# Antibody Fv designs against a bacterial DUF86 domain-containing protein

Target: MAKVNIDVIRQISGDINYALAKLEKISHLHEDEFLHSEEKIDSAKYNLIVVIEGSIDICNHIVSRMGGRAPQDYADCFEVLRELSIFSSEFIDKLKSMAKFRNLIVHRYWKVDNKKVFAIINNNIADIKEYLQGIDQYLSKNIYHFT

Starting Fv, each chain numbered sequentially: VH: DVQLQESGPSLVKPSQTLSLTCSVTGDSITNGDNSWIRKFPGNRLEYMGYVSILDFIYYNPSLKSRISITRDTSKNQYYLDLNSVTTEDTATYYCANNDDEYWGQGTLVTVSA VL: DIVLTQSPATLSVTPGNSVSLSCRASQSVGNEVHWYQQKSHESPRLLIKYASKLASGIPSRFRGRGRGTRFRLSINSVETEDFGMYFCQQSFEPISTFGGGTKLEIK

Predicted complex (target, then binder):
């Protein structure tokens, strides 16, 4: 089994947490305040891309070294984690939905519903925190095989 | 070889903060988890908390408002602070690393008026 | 909290005989039970990880098995250095819990 590089995952996790902190601050705004601030809207969209892409980068790093099948597309790496039994099927579906939302932001930036952006930062960034904790627990239990 | 050594006061008064240091040699503290565990009189072990290899911190819910674990990577040390101690916190305190594979020798801390 | 119940509390054995120590979890923990030995005035020493994986430097007379809620530590042909306390630990949750221990003493 190829070795997972803990330093790479730690760095990506740190970048995700930095972006999550910004999203959390934005989540404390009233919705009207958010919707009337182009600056906050752009910050939310950018930081959502950062957290979702970082999550996929961690996923790809792990699956490429764990001997699972190669992912078929951008979100497919989360499906490989399900096949490895690292997360439940229900939780993996949540992560794949976030990846689809990131694709929407990237490809249709000006058409994305900003109410939905606000709803996601209030309701769904906790899923990214849970993802990172699950990865942390998985790596901790498998440390003898990685570093 | 990795070696751990606990240090700090052996006697603390009730209501004070218990502060302990774990000094690690032989490897960087960032290469594994960094934990604190205590053993009460009567041989009951309690896991207090740890800092994970991805730098997440986990605390025992029974201690959550009183405990703080911090690190200084430049000194290769990590620390335990336990606030508002009572006589029930009298125990031998251990630091442990790398998924509890390496343990310090332990330090007895007595909380007494 | 996941409660680990160890039995017996004390086990007396003549050196050369074999023993088996029990650890029962209040809910399933998969294979995430670990075993430690602690002699008087010493730190705990890891014996077994993940129910059955022998830790580095531990004699092969130690063997672990189990899954779910029931786990056992066996010591084949107990030696005089084996006397002391034995603890099980679960890591299914991020914060572990320990069993109450089994004291292994000379008969």
């Amino acid at each position: 089994m190829a070795k997972v590089n803990i330093d790479v995952i730690r760095q990506i996790s740190g970048d995700i947490n930095y972006a999550l902190a910004k999203l959390e601050k934005i989540s404390h705004l009233h919705e009207d305040e958010f919707l009337h601030s182009e600056e906050k809207i752009d910050s939310a969209k950018y930081n959502l891309i950062v957290v979702i892409e970082g999550s996929i980068d961690i996923c790809n790093h792990i699956v490429s070294r764990m001997g699972g099948r190669a992912p078929q597309d951008y979100a497919d790496c989360f499906e490989v984690l399900r096949e490895l039994s690292i997360f439940s099927s229900e939780f993996i579906d949540k992560l794949k939905s976030m990846a689809k939302f990131r694709n929407l932001i990237v490809h249709r930036y000006w058409k994305v519903d900003n109410k939905k952006v606000f709803a996601i930062i209030n309701n769904n960034i906790a899923d990214i925190k849970e993802y990172l904790q699950g990865i942390d627990q998985y790596l901790s239990k498998n440390i003898y095989h990685f570093t | 070889d990795v070696q751990l050594q606990e240090s700090g006061p052996s006697l603390v008064k009730p209501s004070q903060t218990l502060s302990l240091t774990c000094s690690v040699t032989g490897d960087s503290i960032t290469n594994g988890d960094n934990s604190w565990i205590r053993k009460f009189p009567g041989n009951r072990l309690e896991y207090m908390g740890y800092v994970s290899i991805l730098d997440f911190i986990y605390y025992n819910p029974s201690l959550k408002s009183r405990i703080s674990i911090t690190r200084d990577t430049s000194k290769n040390q990590y620390y335990l602070d336990l606030n508002s101690v009572t006589t029930e916190d009298t125990a031998t305190y251990y630091c442990a690393n790398n998924d509890d594979e390496y343990w310090g020798q332990g330090t007895l801390v007595t909380v007494s008026a | 909290d996941i409660v680990l119940t160890q039995s017996p509390a004390t086990l007396s054995v003549t050196p050369g005989n074999s023993v088996s120590l029990s650890c029962r979890a209040s809910q399933s923990v998969g294979n995430e039970v670990h075993w430690y030995q602690q002699k008087s005035h010493e730190s705990p020493r890891l014996l077994i990880k993940y129910a059955s994986k022998l830790a580095s430097g531990i004699p092969s007379r130690f063997r672990g098995r189990g899954r779910g809620t029931r786990f056992r530590l066996s010591i084949n042909s107990v030696e005089t250095e084996d006397f002391g306390m034995y603890f099980c630990q679960q890591s299914f949750e991020p914060i572990s819990t320990f069993g109450g221990g089994t004291k292994l003493e000379i008969k």

Every structure and outcome here is a computed prediction, not a laboratory measurement.

## Heavy-chain I53L

Introduced into the starting design, our first reference, I53L produces no net change in predicted binding. This CDR-H2 residue keeps its backbone hydrogen bond to target R10 and trades packing against target I6 for S140. Heavy-chain L54 adds a backbone bond to target D136. The similarly hydrophobic isomers appear interchangeable here, and the reference stands.

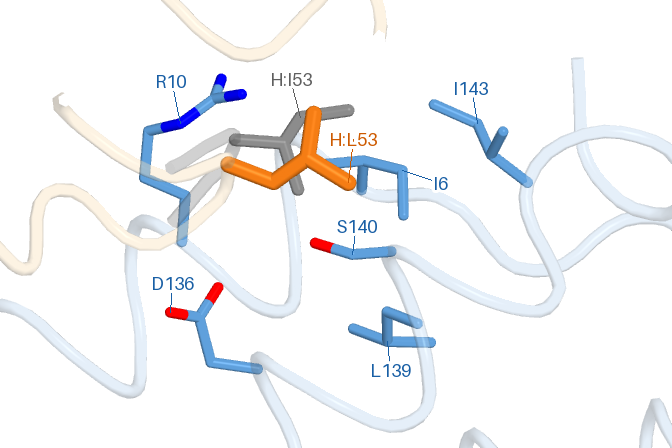
Heavy-chain I53L, old side chain gray and new orange, with target residues including I6, R10 and S140 in blue. Dashes in these pictures mark polar contacts in a single prediction; the discussion ignores those that don't recur across predictions.

## Heavy-chain S52G+D99P

S52G+D99P is expected to strengthen the complex. In CDR-H2, G52 gives up serine's hydrogen bond to target D136, while position 99 in CDR-H3 makes no stable contact before or after.

Heavy-chain I53 gains a backbone bond to target D136, and heavy-chain D33 bonds to target S140, though it also nears the like-charged D136. Heavy-chain Y50 and Y58 lose their bonds to target Q137, and heavy-chain D55 stops packing against target R10. Glycine may let the loop settle differently and proline may stiffen CDR-H3, but their effects cannot be separated. This design becomes the reference.

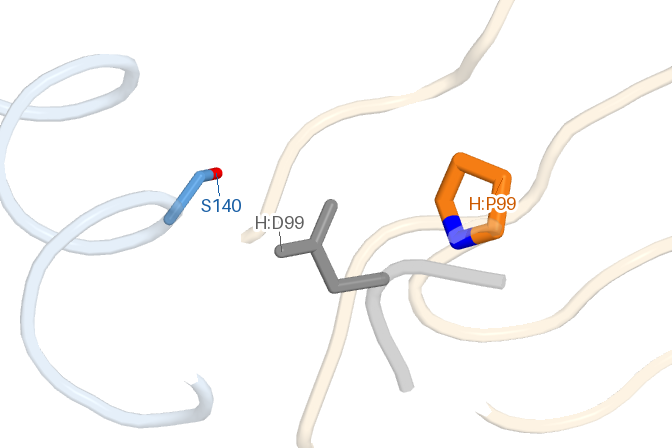
Heavy-chain D99P, shown with target S140.

## Heavy-chain I53M+F56S

I53M+F56S is a large predicted loss for binding. M53 keeps its backbone bonds and extends its packing to target S140 and I143. Also in CDR-H2, S56 hydrogen-bonds to target D136 but loses the ring's contacts with target K129 and L132, and heavy-chain Y58 loses its bond to D136. New polar bonds probably cannot replace the surface an aromatic ring buries, although methionine may share the blame. Neither edit is kept.

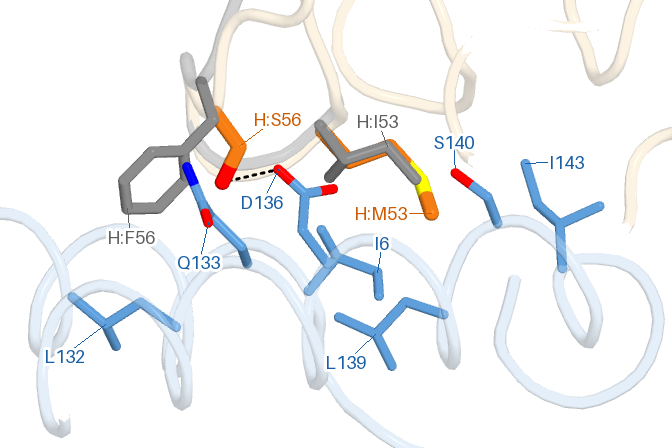
Heavy-chain I53M+F56S, with target residues including L132, D136 and I143.

## Heavy-chain L54H+D100L + light-chain K49T

The predicted effect of L54H+D100L+K49T on binding is strongly unfavorable. The complex cannot be modelled reliably, so the new contacts are unknown. In the reference, CDR-H2 L54 nestles among target I9, R10, S13, I135, D136 and L139, a largely hydrophobic site that plausibly suits polar histidine poorly. CDR-H3 D100 has no stable contact, and framework K49 only grazes target Y144. L54H is the leading suspect, and the reference stays.

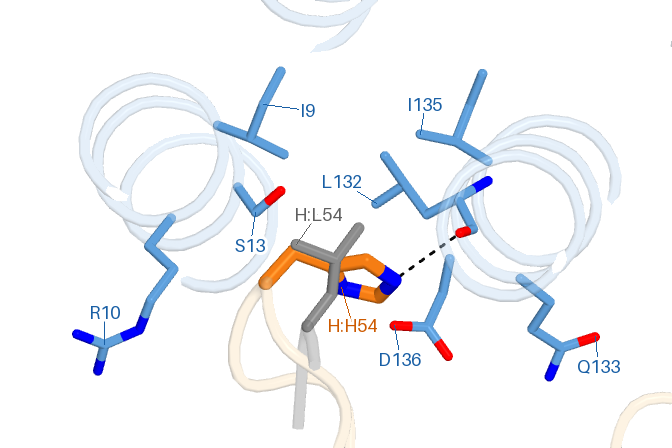
Heavy-chain L54H, with target residues including I9, S13 and I135.

## Heavy-chain T30Q

T30Q is predicted to bind about as well as the reference. This CDR-H1 position hydrogen-bonds to target R10 through its backbone, which glutamine does equally well, probably explaining the tolerance. Light-chain Y50 adds packing against target K141 without evident benefit. The edit is not carried forward.

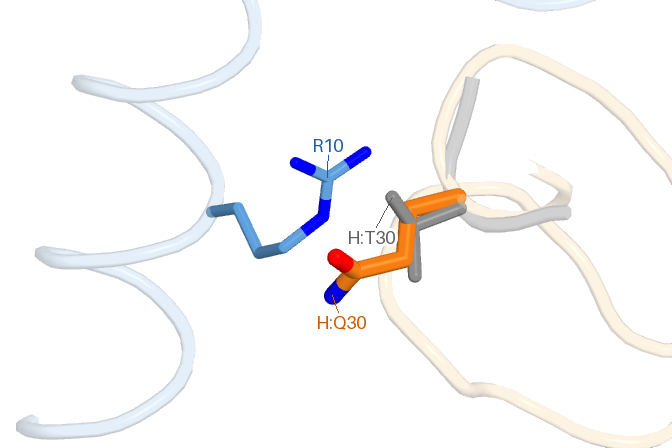
Heavy-chain T30Q, shown with target R10.

## Heavy-chain N31Y+G32D + light-chain Y50T

Introduced into the reference, N31Y+G32D+Y50T produces no net change in modelled binding. Neither CDR-H1 position has a stable contact beforehand. Now Y31 packs against and hydrogen-bonds to target D7, while D32 skims target I143. Heavy-chain D55 also forms a salt bridge with target R10.

Against this, CDR-L2 T50 loses tyrosine's bond to the target K141 backbone, and heavy-chain Y58 lets go of target Q133. Gains and losses may cancel, and the reference is unchanged.

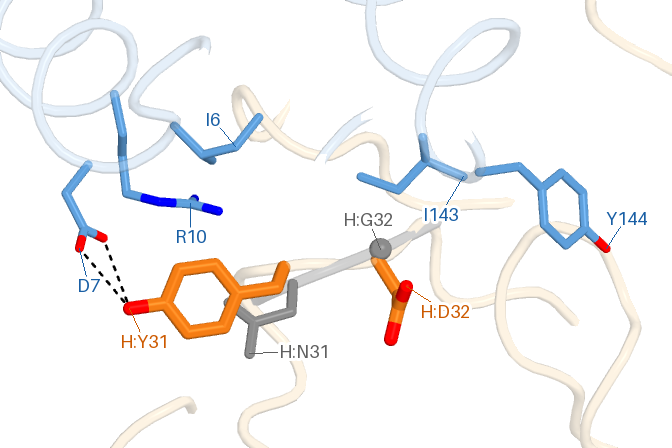
Heavy-chain N31Y+G32D, with target residues including D7, R10 and I143.

## Heavy-chain T30D+L54H + light-chain K53N

T30D+L54H+K53N is expected to weaken the complex greatly. No dependable binding geometry emerges. The edits alter heavy-chain T30, whose backbone binds target R10, the well-buried heavy-chain L54, and CDR-L2 K53, which only brushes target H145. Both designs containing L54H lose a reliable pose despite different companion edits, suggesting that its site favors an aliphatic side chain. All three edits are dropped.

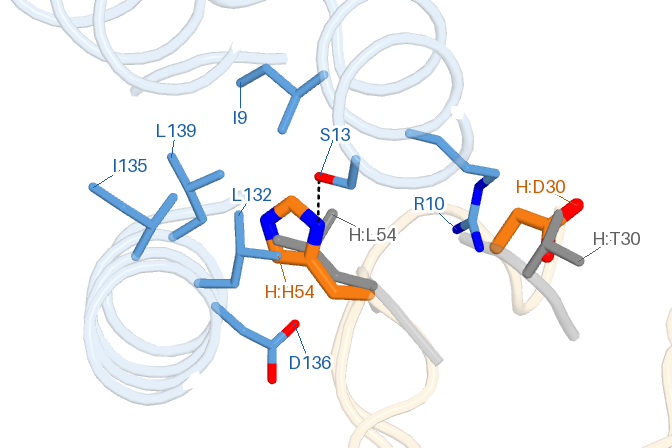
Heavy-chain L54H+T30D, with target residues including I9, R10 and L139.

## Heavy-chain I53K+F56K

I53K+F56K is a large loss for predicted binding, and its placement on the target is uncertain. In the reference, I53 rests against target L139, and F56 covers target K129, L132, Q133 and D136. Although the acidic D136 is close, lysines here would probably bury charge against leucines, with K56 also facing the positive target K129. The reference is retained.

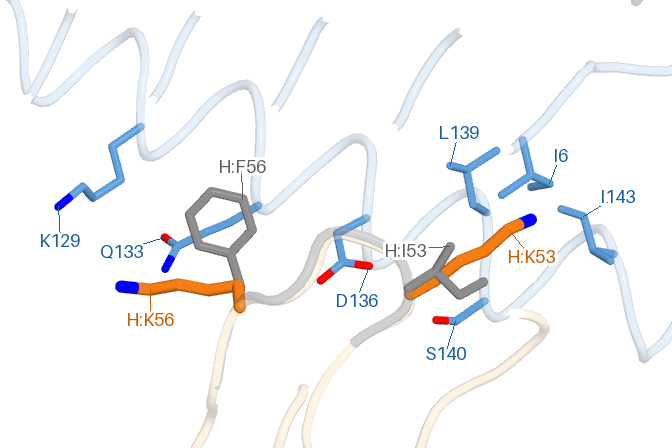
Heavy-chain I53K+F56K laid onto the earlier design's pose, with target residues including K129, D136 and L139.

## Heavy-chain N31R

For N31R, the computed call on binding is favorable. Where asparagine has no stable contact, arginine reaches from CDR-H1 to form a salt bridge with target D7. Around target R10, heavy-chain D55 gains a salt bridge, heavy-chain I53 adds packing, and heavy-chain T30 exchanges its backbone bond for packing. Heavy-chain D33 no longer crowds target D136, while heavy-chain F56 loses contact with target K129.

The gain belongs to this edit alone, though it may arise from the wider rearrangement as much as from the D7 pairing. This design becomes the reference.

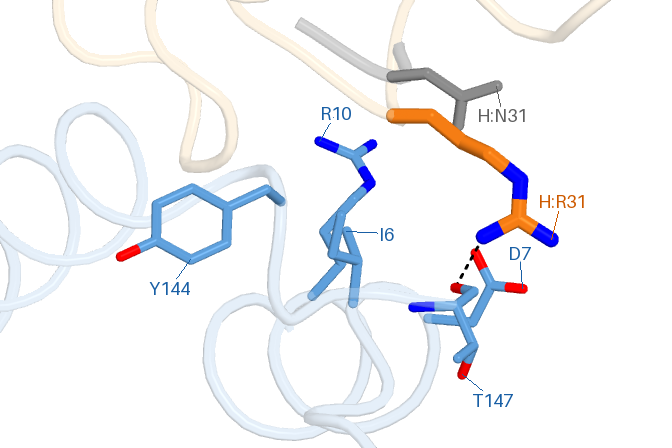
Heavy-chain N31R, with target residues including I6, D7 and R10.

## Heavy-chain I53L+N98G + light-chain F92K

Against the reference, I53L+N98G+F92K gives stronger predicted binding. L53 keeps its backbone bonds and its packing against target I6 and L139, and trades side-chain contact with target R10 for F146. CDR-H3 G98 loses a marginal contact with target I143, and CDR-L3 K92 loses a backbone bond to target K141.

Heavy-chain T30 regains its bond to target R10, and heavy-chain F56 returns to target K129. The salt bridge from heavy-chain R31 to target D7 disappears, so it seems dispensable. Better hydrophobic packing may help, but I53L alone was neutral earlier, and no edit can take sole credit. All three enter the reference.

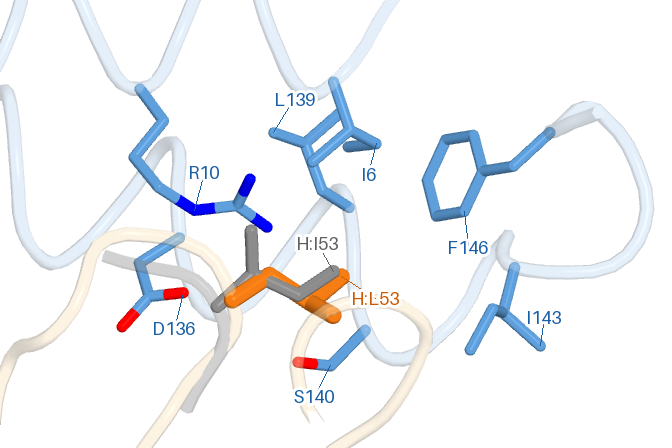
Heavy-chain I53L, with target residues including I6, L139 and F146.

## Heavy-chain Y58H + light-chain S91W

Introduced into the reference, Y58H+S91W produces a large loss in predicted binding. In CDR-H2, H58 keeps tyrosine's bond to target D136 and packing against Q137, while adding a bond to Q137 and contact with Q133. CDR-L3 W91 lies against target S140 and K141, where serine scarcely reaches K141.

Heavy-chain D55 and F56 lose packing against target R10 and K129, respectively, but the contacts do not explain so large a drop. The reference stands.

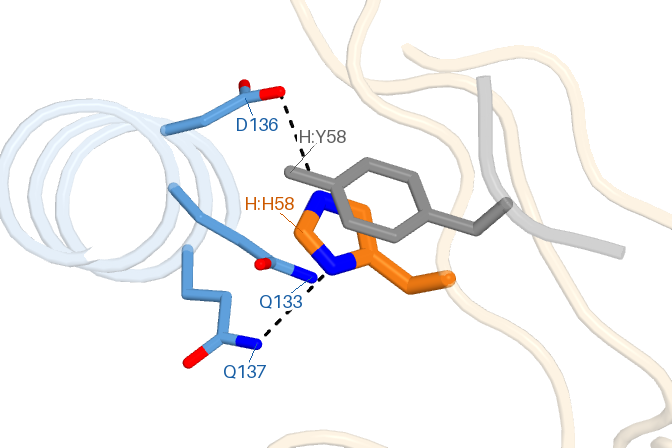
Heavy-chain Y58H, shown with target Q133, D136 and Q137.

## Heavy-chain T30S+D33L+Y58D

T30S+D33L+Y58D is expected to weaken the complex substantially. S30 preserves the backbone bond to target R10, and in the same loop L33 replaces a hydrogen bond to target S140 with packing. D58 bonds to target Q137 but loses tyrosine's packing there and its bond to target D136. Heavy-chain L54 also slips off target L139.

A carboxylate near D136 may be repelled. With the histidine result, this hints that position 58 prefers tyrosine, though neither edit is isolated. Nothing is carried forward.

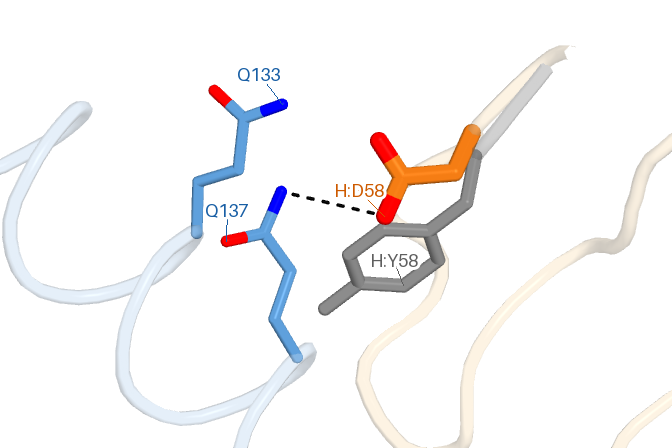
Heavy-chain Y58D, with the old binder laid onto the new pose and target Q133 and Q137 drawn.

## Heavy-chain R31M+D33T

R31M+D33T is binding-neutral in the prediction. Position 31 makes only glancing contacts as either residue, and T33 packs against target S140 instead of hydrogen-bonding to it. Heavy-chain D55 loses its salt bridge to target R10, perhaps offset by new backbone bonds from heavy-chain L53 to target S140 and from light-chain S91 and K92 to target K141. Neither CDR-H1 charge appears essential in this setting. The reference stays.

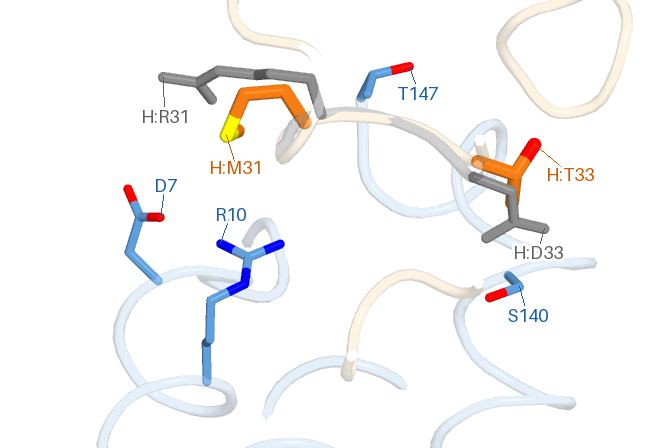
Heavy-chain R31M+D33T, with target residues including D7, R10 and S140.

## Heavy-chain T30D+R31Y + light-chain Y50W

For T30D+R31Y+Y50W, the predicted effect on binding is strongly unfavorable. D30 keeps the backbone bond to target R10 and adds packing there. Y31 improves on arginine's glancing contacts by packing against target I6 and D7 and bonding to D7. Light-chain W50 presses against target K141, which tyrosine only brushes.

Heavy-chain D55 loses both its packing and salt bridge with target R10, but the preceding design tolerates that, so the contacts leave the drop unexplained. The edits are discarded.

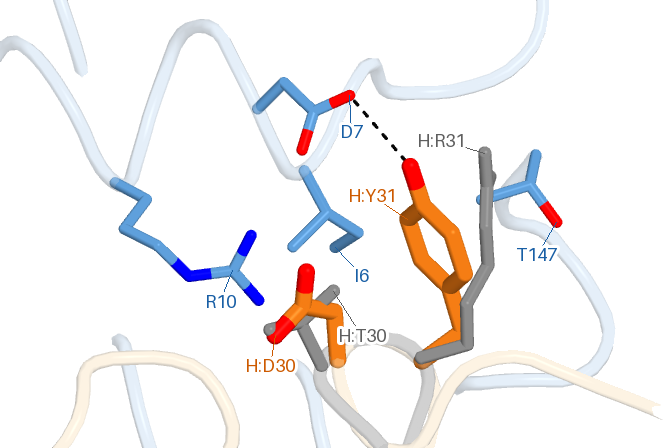
Heavy-chain R31Y+T30D, with target residues including I6, D7 and R10.

## What the predictions favor

The best design carries heavy-chain N31R+S52G+I53L+N98G+D99P and light-chain F92K. It is predicted to bind far better than the starting design, through a confidently modelled interface.

Its sequence: VH: DVQLQESGPSLVKPSQTLSLTCSVTGDSITRGDNSWIRKFPGNRLEYMGYVGLLDFIYYNPSLKSRISITRDTSKNQYYLDLNSVTTEDTATYYCANGPDEYWGQGTLVTVSA VL: DIVLTQSPATLSVTPGNSVSLSCRASQSVGNEVHWYQQKSHESPRLLIKYASKLASGIPSRFRGRGRGTRFRLSINSVETEDFGMYFCQQSKEPISTFGGGTKLEIK

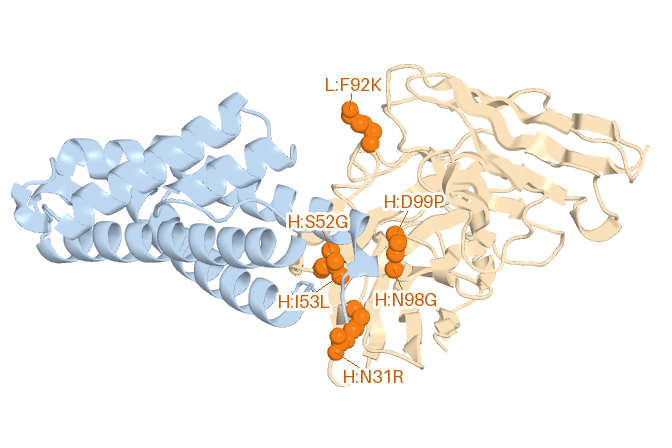
The whole final complex, target pale blue and binder pale orange, with side chains that differ from the start as orange spheres.

The predictions favor a hydrophobic CDR-H2 set against the target's helical surface. Heavy-chain 54 suits leucine among target I9, I135 and L139. Heavy-chain 53 takes leucine or isoleucine near target I6 and L139, its backbone bonding to target R10 and D136. Heavy-chain 56 favors an aromatic ring over target L132, and heavy-chain 58 a tyrosine spanning target D136 and Q137.

Around this core, heavy-chain D55 pairs with target R10, light-chain E32 pairs with target K141, and heavy-chain P99 rests against target I143. Heavy-chain G52 and R31 are worth keeping, although CDR-H1 tolerates some variation.

The predictions argue against histidine at heavy-chain 54, lysines at 53 and 56, and replacing the rings at 56 or 58. Aspartate at heavy-chain 30 and tryptophan at light-chain 50 or 91 also merit caution. All these warnings come from combined edits, and several such designs add contacts while losing predicted affinity.